An aspartate on the surface of holo-[acyl-carrier-protein] synthase from Clostridium sits where two loops of a nanobody meet, with five binder residues gathered around it. This enzyme, which activates acyl carrier protein, is the target, and the sequence shown may be just one domain of it.

Target sequence: MIEGIGLKVFEITEFNKIININKEKFINDIFTSEERKYCEKRNNGSLAVRFAAKIAWMKATGEPDIFNFLDIEIVNDELGKPNIILYGEALLFFNKMKLHESILSLSHSKNIATAFVLLQK

Starting nanobody: QVQLQESGGGLVQAGGSLRLSCAASGNIENFNTVGWYRQAPGKERELVASIKPYVEPRYADSVKGRFTISRDNAKNTVYLQMNSLKPEDTAVYYCAARLASPRRRPVVTPDENYYWGQGTQVTVSS

Co-folded model of the target and the binder:
């Protein structure tokens, strides 16, 4: 059963504007150490899709205001498939709502980053 | 311990403006989300506007285009600019905030991260 759907689309130029206001603070506020380590050798597109994924996850819950970005972690496996790992209040919400799975699809081009999240019971 | 103090409420004629302020005793950059809620007599408390770092503010449909939420981190203050006020906007307005949690572990109760102000009365006469 589908409990929620979230979609976030970023123009890469708009993402770059956000990050450039205070790059170090933005990075520390949004991304876990593992996400930063993964993106270290990659372009801003990898950060943009992760940021979009966290927003999409929050939207899918219907309660976007209550979650911290650092409690929603995007982890890629060896083949590059992204998955969502939850912590803190995000994990508590997921369990309270008896959700089974967060399905994630990421896509980006040179100009646009897109994330789609589907929450299933 | 974080404390929130609202100010700027009062009596205003319909069509007028007010600016509410919510001063925080702690560093407001440590909050995940700060919002304004209102409660009219005999009604439930409802979200008016909320602001979260790095994303667009959210507004109740009834106030879109008339109210603007903003934050000033240097002053540890969140504002609600209320324009084109209507008698239906009459309520006690509350500031509320949730702490940001940078840690990657379960928390026991999400409600422990929620702080409320005492409220400020807004009355809009027709």

Each chain is numbered sequentially, not by an antibody scheme. All structures and binding effects here are computed, and only experiments could confirm them.

The aspartate is target Asp65, contacted from the binder's CDR1 and CDR2 loops. CDR2 also reaches a hydrophobic patch on the target's helices, while CDR3 lies near target Tyr87, Glu89 and Leu92. Each step makes substitutions in the current lead, the best binder so far, beginning with the starting nanobody.

What happens in step 1, when Glu56 goes to Ala in CDR2 and Ser101 to Gly in CDR3?

Prediction: The variant is predicted to bind more weakly and is set aside. It has no reliable pose. Glu56 had no steady contact, while Ser101 hydrogen-bonded through its backbone to target Asn68. Glycine could keep that bond, so the contacts do not explain the loss, though a more flexible loop might.

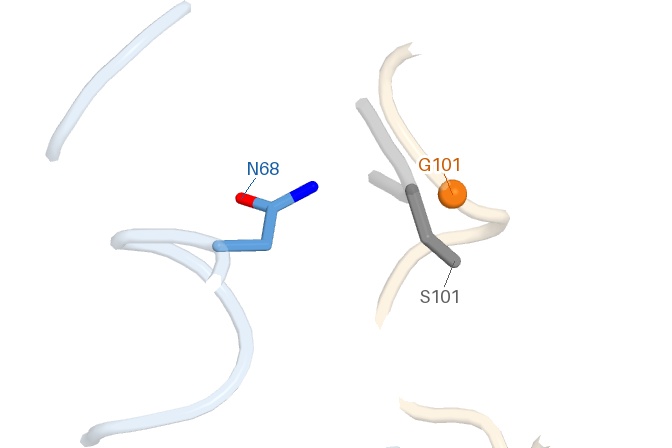
Ser101 to Gly near target Asn68, with the old side chain gray, the new one orange and target residues blue. Dashes in these pictures mark polar contacts in a single prediction; the text counts only contacts that most of the models share.

Step 2 takes Val55 to Met in CDR2 and Arg105 to Val in CDR3. How does binding respond?

Prediction: Tighter binding is expected, and this becomes the current lead. Val55 rested against target Ile55, whereas the longer, flexible methionine reaches target Phe69, a suitable hydrophobic partner. Arg105 only grazed target Tyr87 and Gly88, and its replacement makes no steady contact. The methionine offers the clearer explanation, but neither substitution is tried alone.

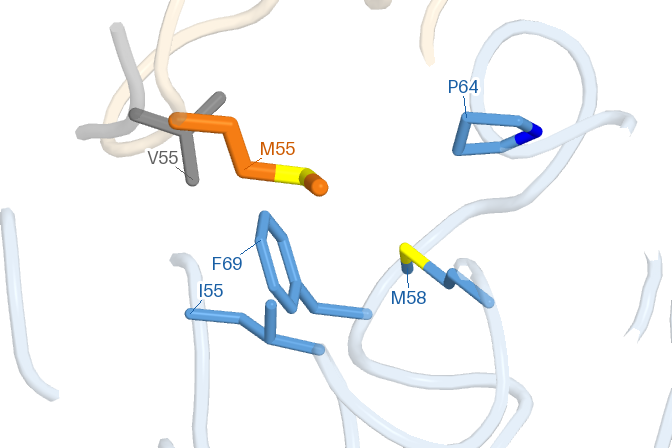
Val55 to Met among target Ile55, Met58, Pro64 and Phe69.

What follows from Val105 to Ile and Val108 to Ile, both in CDR3, in step 3?

Prediction: Computed binding is about the same, so the lead stands. Val108 only brushed target Glu89 and Leu92, and neither isoleucine finds a steady partner, so the extra carbons apparently have nothing to cover. Elsewhere, binder Lys52 loses its packing against target Phe69.

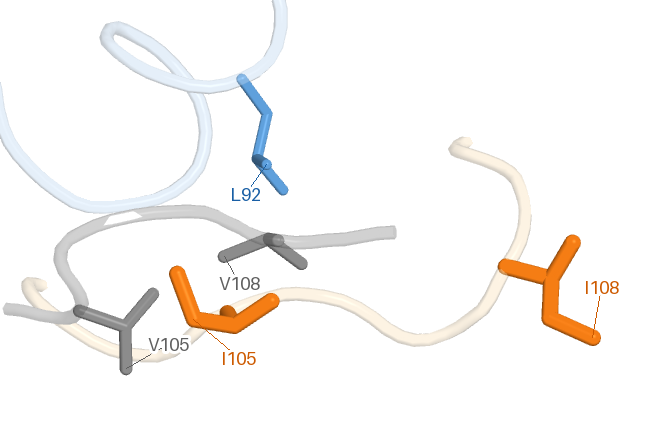
Val105 to Ile and Val108 to Ile with target Leu92, the old binder laid onto the new pose.

Step 4 combines Tyr54 to Val in CDR2 with Arg98 to Pro and Arg104 to Gly in CDR3. What is the effect?

Prediction: This design is predicted to bind far more weakly and is dropped. No dependable pose emerges. Tyr54 lay against target Ile18, Phe26, Asp29, Ile30 and Phe51 and hydrogen-bonded to Asp29, a span valine cannot cover. Arg98 packed against target Ile66, bonded to its backbone and formed a salt bridge with Glu89; proline can supply neither polar contact. Either loss could matter, whereas Arg104 has no steady contact in this lead.

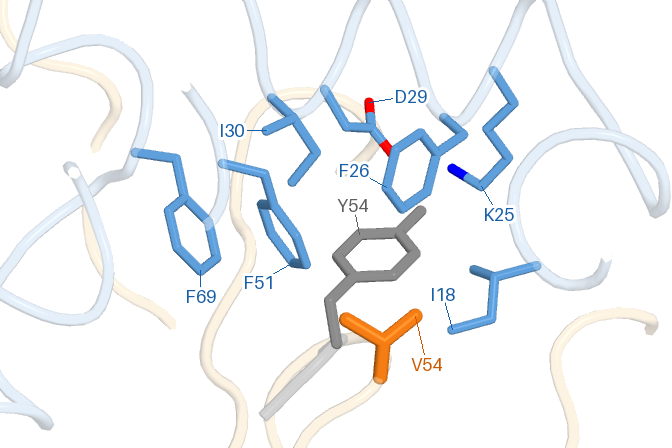
Tyr54 to Val beside target Ile18, Phe26, Asp29, Ile30 and Phe51.

How does step 5 fare, with Lys52 to Pro in CDR2 and Arg104 to Gly?

Prediction: Modelled binding is essentially level, and the lead is kept. Lys52 packed against target Met58 and Phe69 and bonded to the backbone of Phe67; proline instead meets target Pro64. Binder Pro53 and Tyr54 gain packing on target Phe69, binder Met55 reaches Pro64, and Gly104 makes a backbone hydrogen bond to target Asp71. Meanwhile, binder Thr33 and Ser50 lose their hydrogen bonds to Asp65, and Tyr54 loses its bond to Asp29. The gains seem to offset the losses.

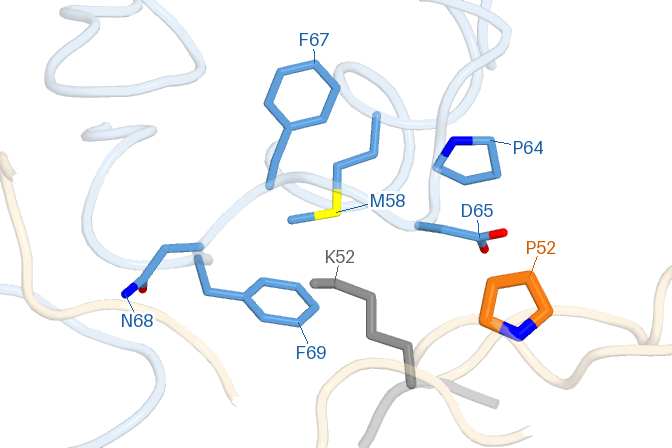
Lys52 to Pro near target Met58, Pro64, Phe67 and Phe69.

In step 6, Tyr54 goes to Arg, and in CDR3 Pro106 goes to Phe and Tyr114 to Phe. What results?

Prediction: Much weaker binding is predicted, leaving the lead in place. The model cannot position the variant with confidence. Pro106 had no steady contact and Tyr114 only skimmed target Ile66, so suspicion falls on position 54. Arginine might pair with target Asp29, but it would put a charge into a largely hydrophobic patch.

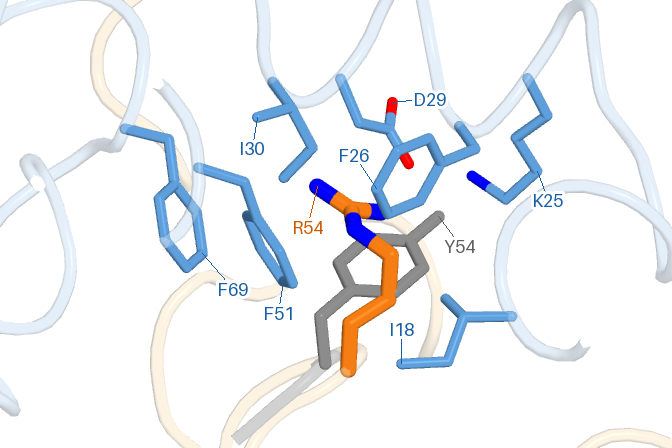
Tyr54 to Arg near target Phe26, Asp29, Ile30 and Phe51, the variant laid onto the earlier design's pose.

What do Arg58 to His in CDR2 and Arg104 to Gln do in step 7?

Prediction: The pair is expected to weaken binding greatly and is not kept. The pose becomes uncertain. Arg58 packed against target Pro64 and Asp65 and formed a salt bridge with the aspartate, which shorter, mostly neutral histidine is poorly equipped to do. Since Arg104 had no steady contact, the lost bridge is the likelier cause.

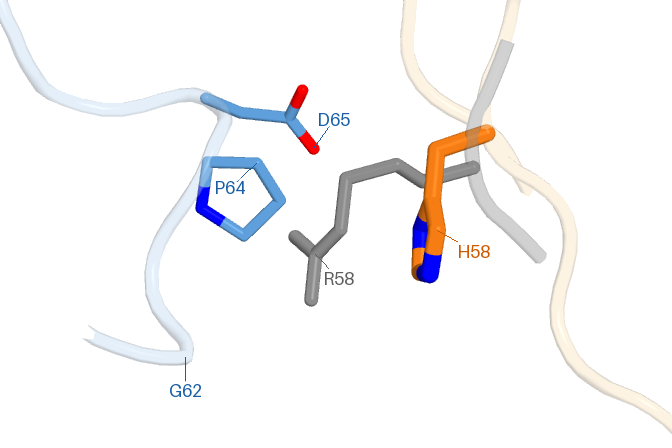
Arg58 to His beside target Gly62, Pro64 and Asp65.

Step 8 brings Ser50 to Lys in CDR2, with Ser101 to Tyr and Pro110 to Met in CDR3. Which way does binding move?

Prediction: The variant is predicted to bind more weakly, so the lead is unchanged. Lys50 replaces serine's hydrogen bond to target Asp65 with packing and a salt bridge. Tyr101 keeps the backbone bond to target Asn68 and packs against Glu89, as does Met110, where proline had no steady contact. Binder Asn32 gains a bond to the backbone of target Ile66, and Lys52 packs on Asp65 while Thr33 stops doing so. These mostly added contacts do not explain the decline, though crowding around Asp65 might.

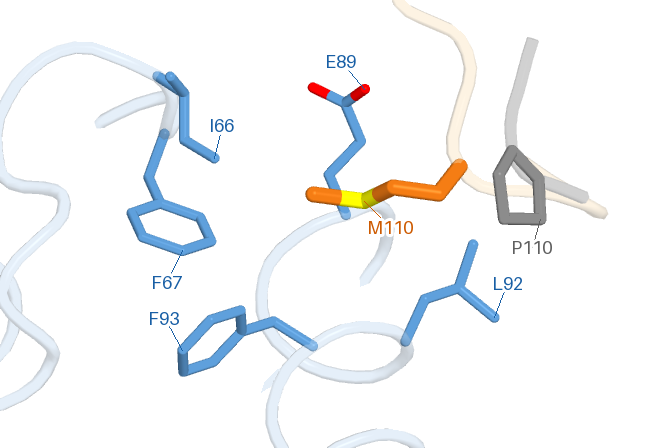
Pro110 to Met near target Ile66, Glu89 and Leu92.

What comes of Arg58 to Phe together with Arg104 to Tyr in step 9?

Prediction: Computed binding falls steeply, and the variant is discarded. It has no trustworthy pose. Phenylalanine could in principle pack against target Pro64, but it has no charge to offer Asp65. As in step 7, this points toward the Arg58 salt bridge, although position 104 changes both times.

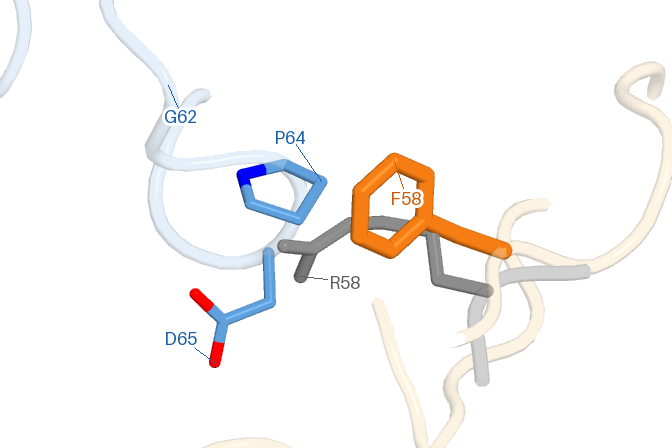
Arg58 to Phe beside target Gly62, Pro64 and Asp65.

Step 10 pairs Thr33 to Arg in CDR1 with Tyr54 to Arg. What does the model find?

Prediction: The design is predicted to bind far more weakly, and the lead holds. No convincing placement is found. Thr33 packed against target Asp65 and bonded to its backbone, close quarters that may not accommodate arginine. The tyrosine ring also leaves its hydrophobic patch again, so the two effects cannot be separated.

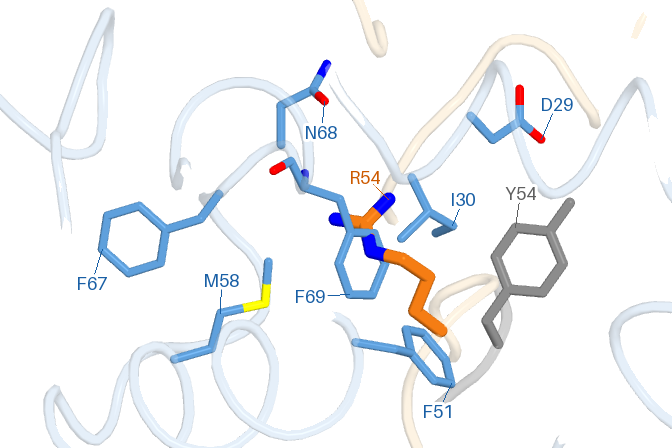
Tyr54 to Arg near target Asp29, Ile30, Phe51 and Phe69, the variant laid onto the earlier design's pose.

How do Arg103 to Ala and Asn113 to Lys, both in CDR3, play out in step 11?

Prediction: The variant is predicted to bind more tightly and becomes the current lead. Arg103 had no steady partner, whereas alanine packs against target Leu70, and neighboring binder Arg104 gains a backbone hydrogen bond to target Asp71. A small side chain may let the loop settle closer. Lys113 gives up asparagine's hydrogen bond to target Glu89 and hardly reaches that residue, though their opposite charges could still help.

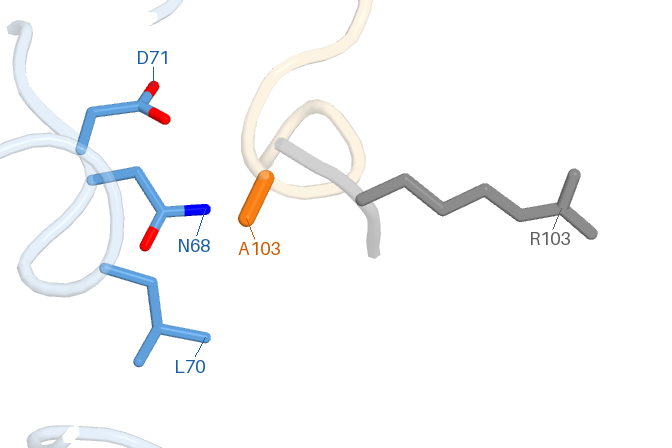
Arg103 to Ala near target Asn68, Leu70 and Asp71.

What is the result of Ser50 to Tyr and Arg104 to Tyr in step 12?

Prediction: A large loss of binding is predicted, so neither is carried forward. The pose is unresolved. In this lead, Arg104 bonds to target Asp71, packs against Tyr87 and forms a salt bridge with Glu73, which tyrosine cannot do. A bulky ring in place of Ser50 may also disrupt the hydrogen bonding at target Asp65.

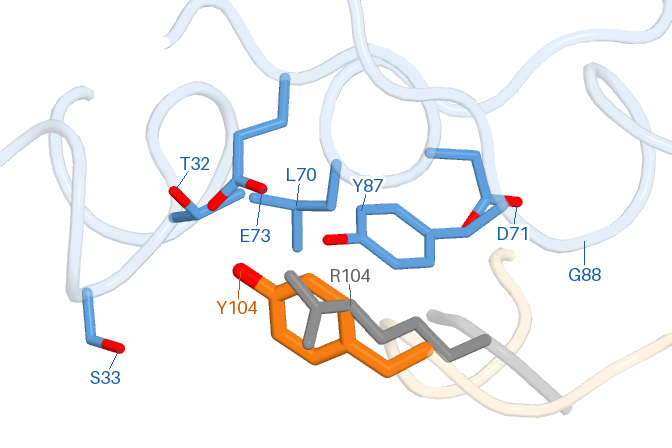
Arg104 to Tyr near target Asp71, Glu73 and Tyr87.

Step 13 makes Lys52 to Leu, Arg58 to His and Ala103 to Tyr. Where does that leave the design?

Prediction: It is expected to bind much more weakly and is passed over. No reliable complex is modelled. Leucine cannot repeat lysine's bond to the backbone of target Phe67, although step 5 tolerated proline here. Histidine again threatens the salt bridge to target Asp65, and tyrosine may be too large where alanine met target Leu70.

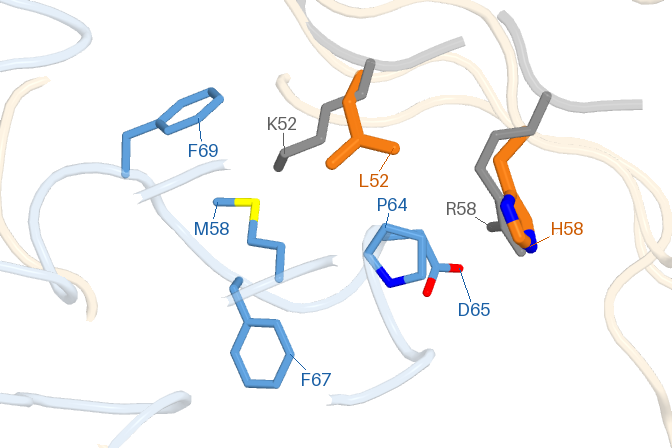
Lys52 to Leu and Arg58 to His near target Met58, Pro64, Asp65, Phe67 and Phe69.

What happens with Lys52 to Arg and Tyr54 to Arg in step 14?

Prediction: Modelled binding is far weaker, and the lead remains. The variant again lacks a credible pose. Arg52 preserves the charge, though its broader tip may fit less well by target Met58 and Phe69. The stronger suspect is Arg54, now present in three steps with different companions and the same outcome.

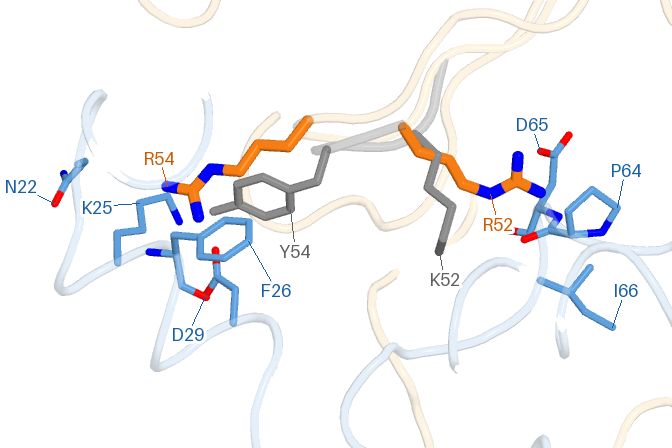
Tyr54 to Arg and Lys52 to Arg with target Phe26, Asp29, Pro64 and Asp65, the variant laid onto the earlier design's pose.

Step 15 joins Tyr54 to Trp, Arg58 to Ile and Arg104 to Ser. What is their combined effect?

Prediction: Together they are predicted to weaken binding severely, and none is kept. The binder's placement is uncertain. Tryptophan is aromatic but larger, and it lacks the hydroxyl that reached target Asp29. The salt bridges to target Asp65 and Glu73 are also removed, so this step says little about tryptophan alone.

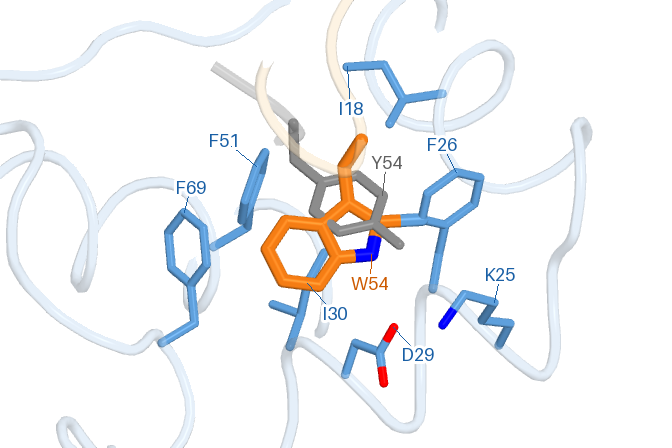
Tyr54 to Trp among target Phe26, Asp29, Ile30, Phe51 and Phe69.

How does step 16 turn out, with Tyr54 to Phe, Ala103 to Tyr and, also in CDR3, Val107 to Pro?

Prediction: The variant is predicted to bind far more weakly and does not displace the lead. Its pose cannot be trusted. Phenylalanine keeps the ring but cannot hydrogen-bond to target Asp29. That bond also vanished in step 5 without a net penalty, so bulk near target Leu70, or a rigid proline where Val107 packed against target Glu89, may matter as much.

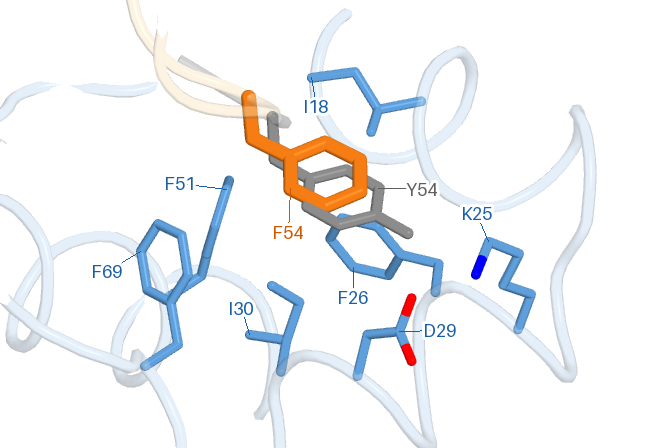
Tyr54 to Phe among target Phe26, Asp29, Ile30, Phe51 and Phe69.

What do Ser50 to Arg and Arg98 to His bring in step 17?

Prediction: Weaker binding is expected, and the lead is retained. Arg50 forms a salt bridge with target Asp65 and binder Lys52 gains packing there, but binder Asn32 and Thr33 lose their bonds to its backbone, and Tyr54 loses contact with target Phe51. His98 only grazes target Ile66, giving up arginine's packing, backbone bond and salt bridge to Glu89. As in step 8, a long cation at position 50 may disturb its neighbors.

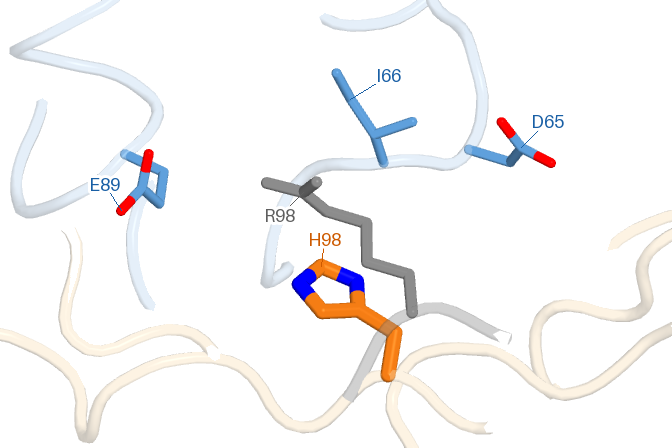
Arg98 to His near target Asp65, Ile66 and Glu89.

In step 18, Thr33 goes to Ser, and in CDR3 Ala100 goes to Met and Pro106 to Ile. What follows?

Prediction: This variant is predicted to bind more tightly and takes over as the current lead. Ala100 and Pro106 had no steady contacts, but Met100 packs against target Asn68 and Ile106 against Gly88 and Leu92. Ser33 still packs on target Asp65, without threonine's bond to its backbone. Binder Met55 gains contact with target Met58. At target Glu89, binder Val107 adds a backbone hydrogen bond and Lys113 forms a salt bridge as Arg98 loses its own. The added packing plausibly helps, though no substitution is isolated.

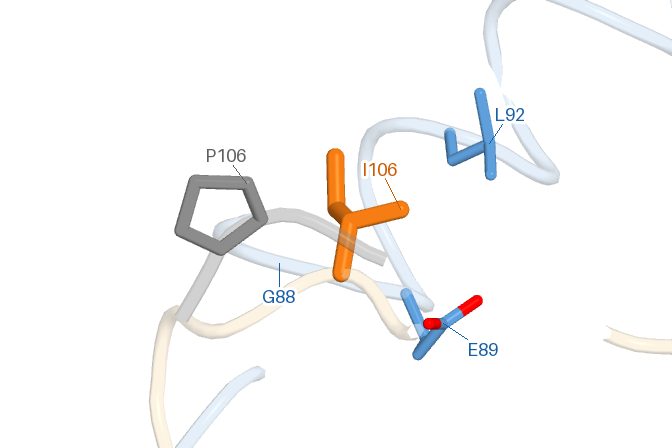
Pro106 to Ile beside target Gly88, Glu89 and Leu92.

The best design overall comes from step 18 and carries Thr33 to Ser, Val55 to Met, Ala100 to Met, Arg103 to Ala, Arg105 to Val, Pro106 to Ile and Asn113 to Lys. It is predicted to bind far more tightly than the starting nanobody, and its modelled interface is moderately confident.

Final nanobody: QVQLQESGGGLVQAGGSLRLSCAASGNIENFNSVGWYRQAPGKERELVASIKPYMEPRYADSVKGRFTISRDNAKNTVYLQMNSLKPEDTAVYYCAARLMSPARVIVVTPDEKYYWGQGTQVTVSS

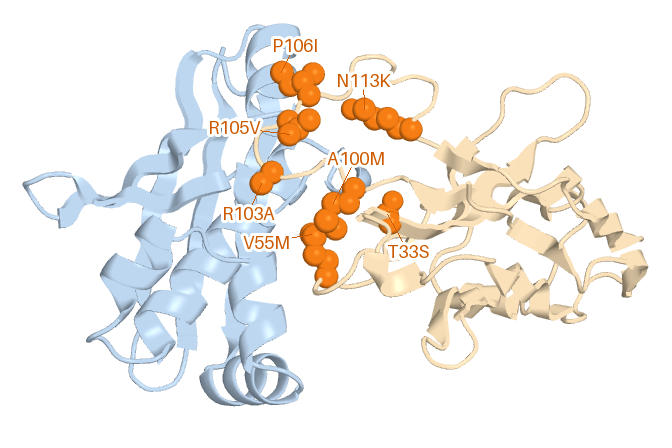
The whole final complex, with the target pale blue, the binder pale orange and side chains that differ from the start as orange spheres.

What does this target want from a binder? Because substitutions always come in groups, the answer is an inference. The predictions favor Tyr54 against target Phe26, Ile30 and Phe51, with its hydroxyl toward Asp29, and Met55 over the neighboring hydrophobic surface of Met58 and Phe69. Around target Asp65, they favor Arg58 for the salt bridge, Asn32 for backbone hydrogen bonds and small polar residues at 33 and 50. Binder Lys52 adds packing and a bond to target Phe67, though proline is tolerated there in one combination.

In CDR3, the predictions favor hydrophobic side chains at 100 and 106, a small one at 103, Arg98 against target Ile66 and Lys113 near target Glu89, with backbone hydrogen bonds from 101, 104 and 107. They weigh against replacing Tyr54, Arg58 or Arg98, and against large side chains at 33, 50 or 103. Extra bulk at 105 and 108 brings no predicted gain, and neither do the variants that add another positive charge beside target Asp65.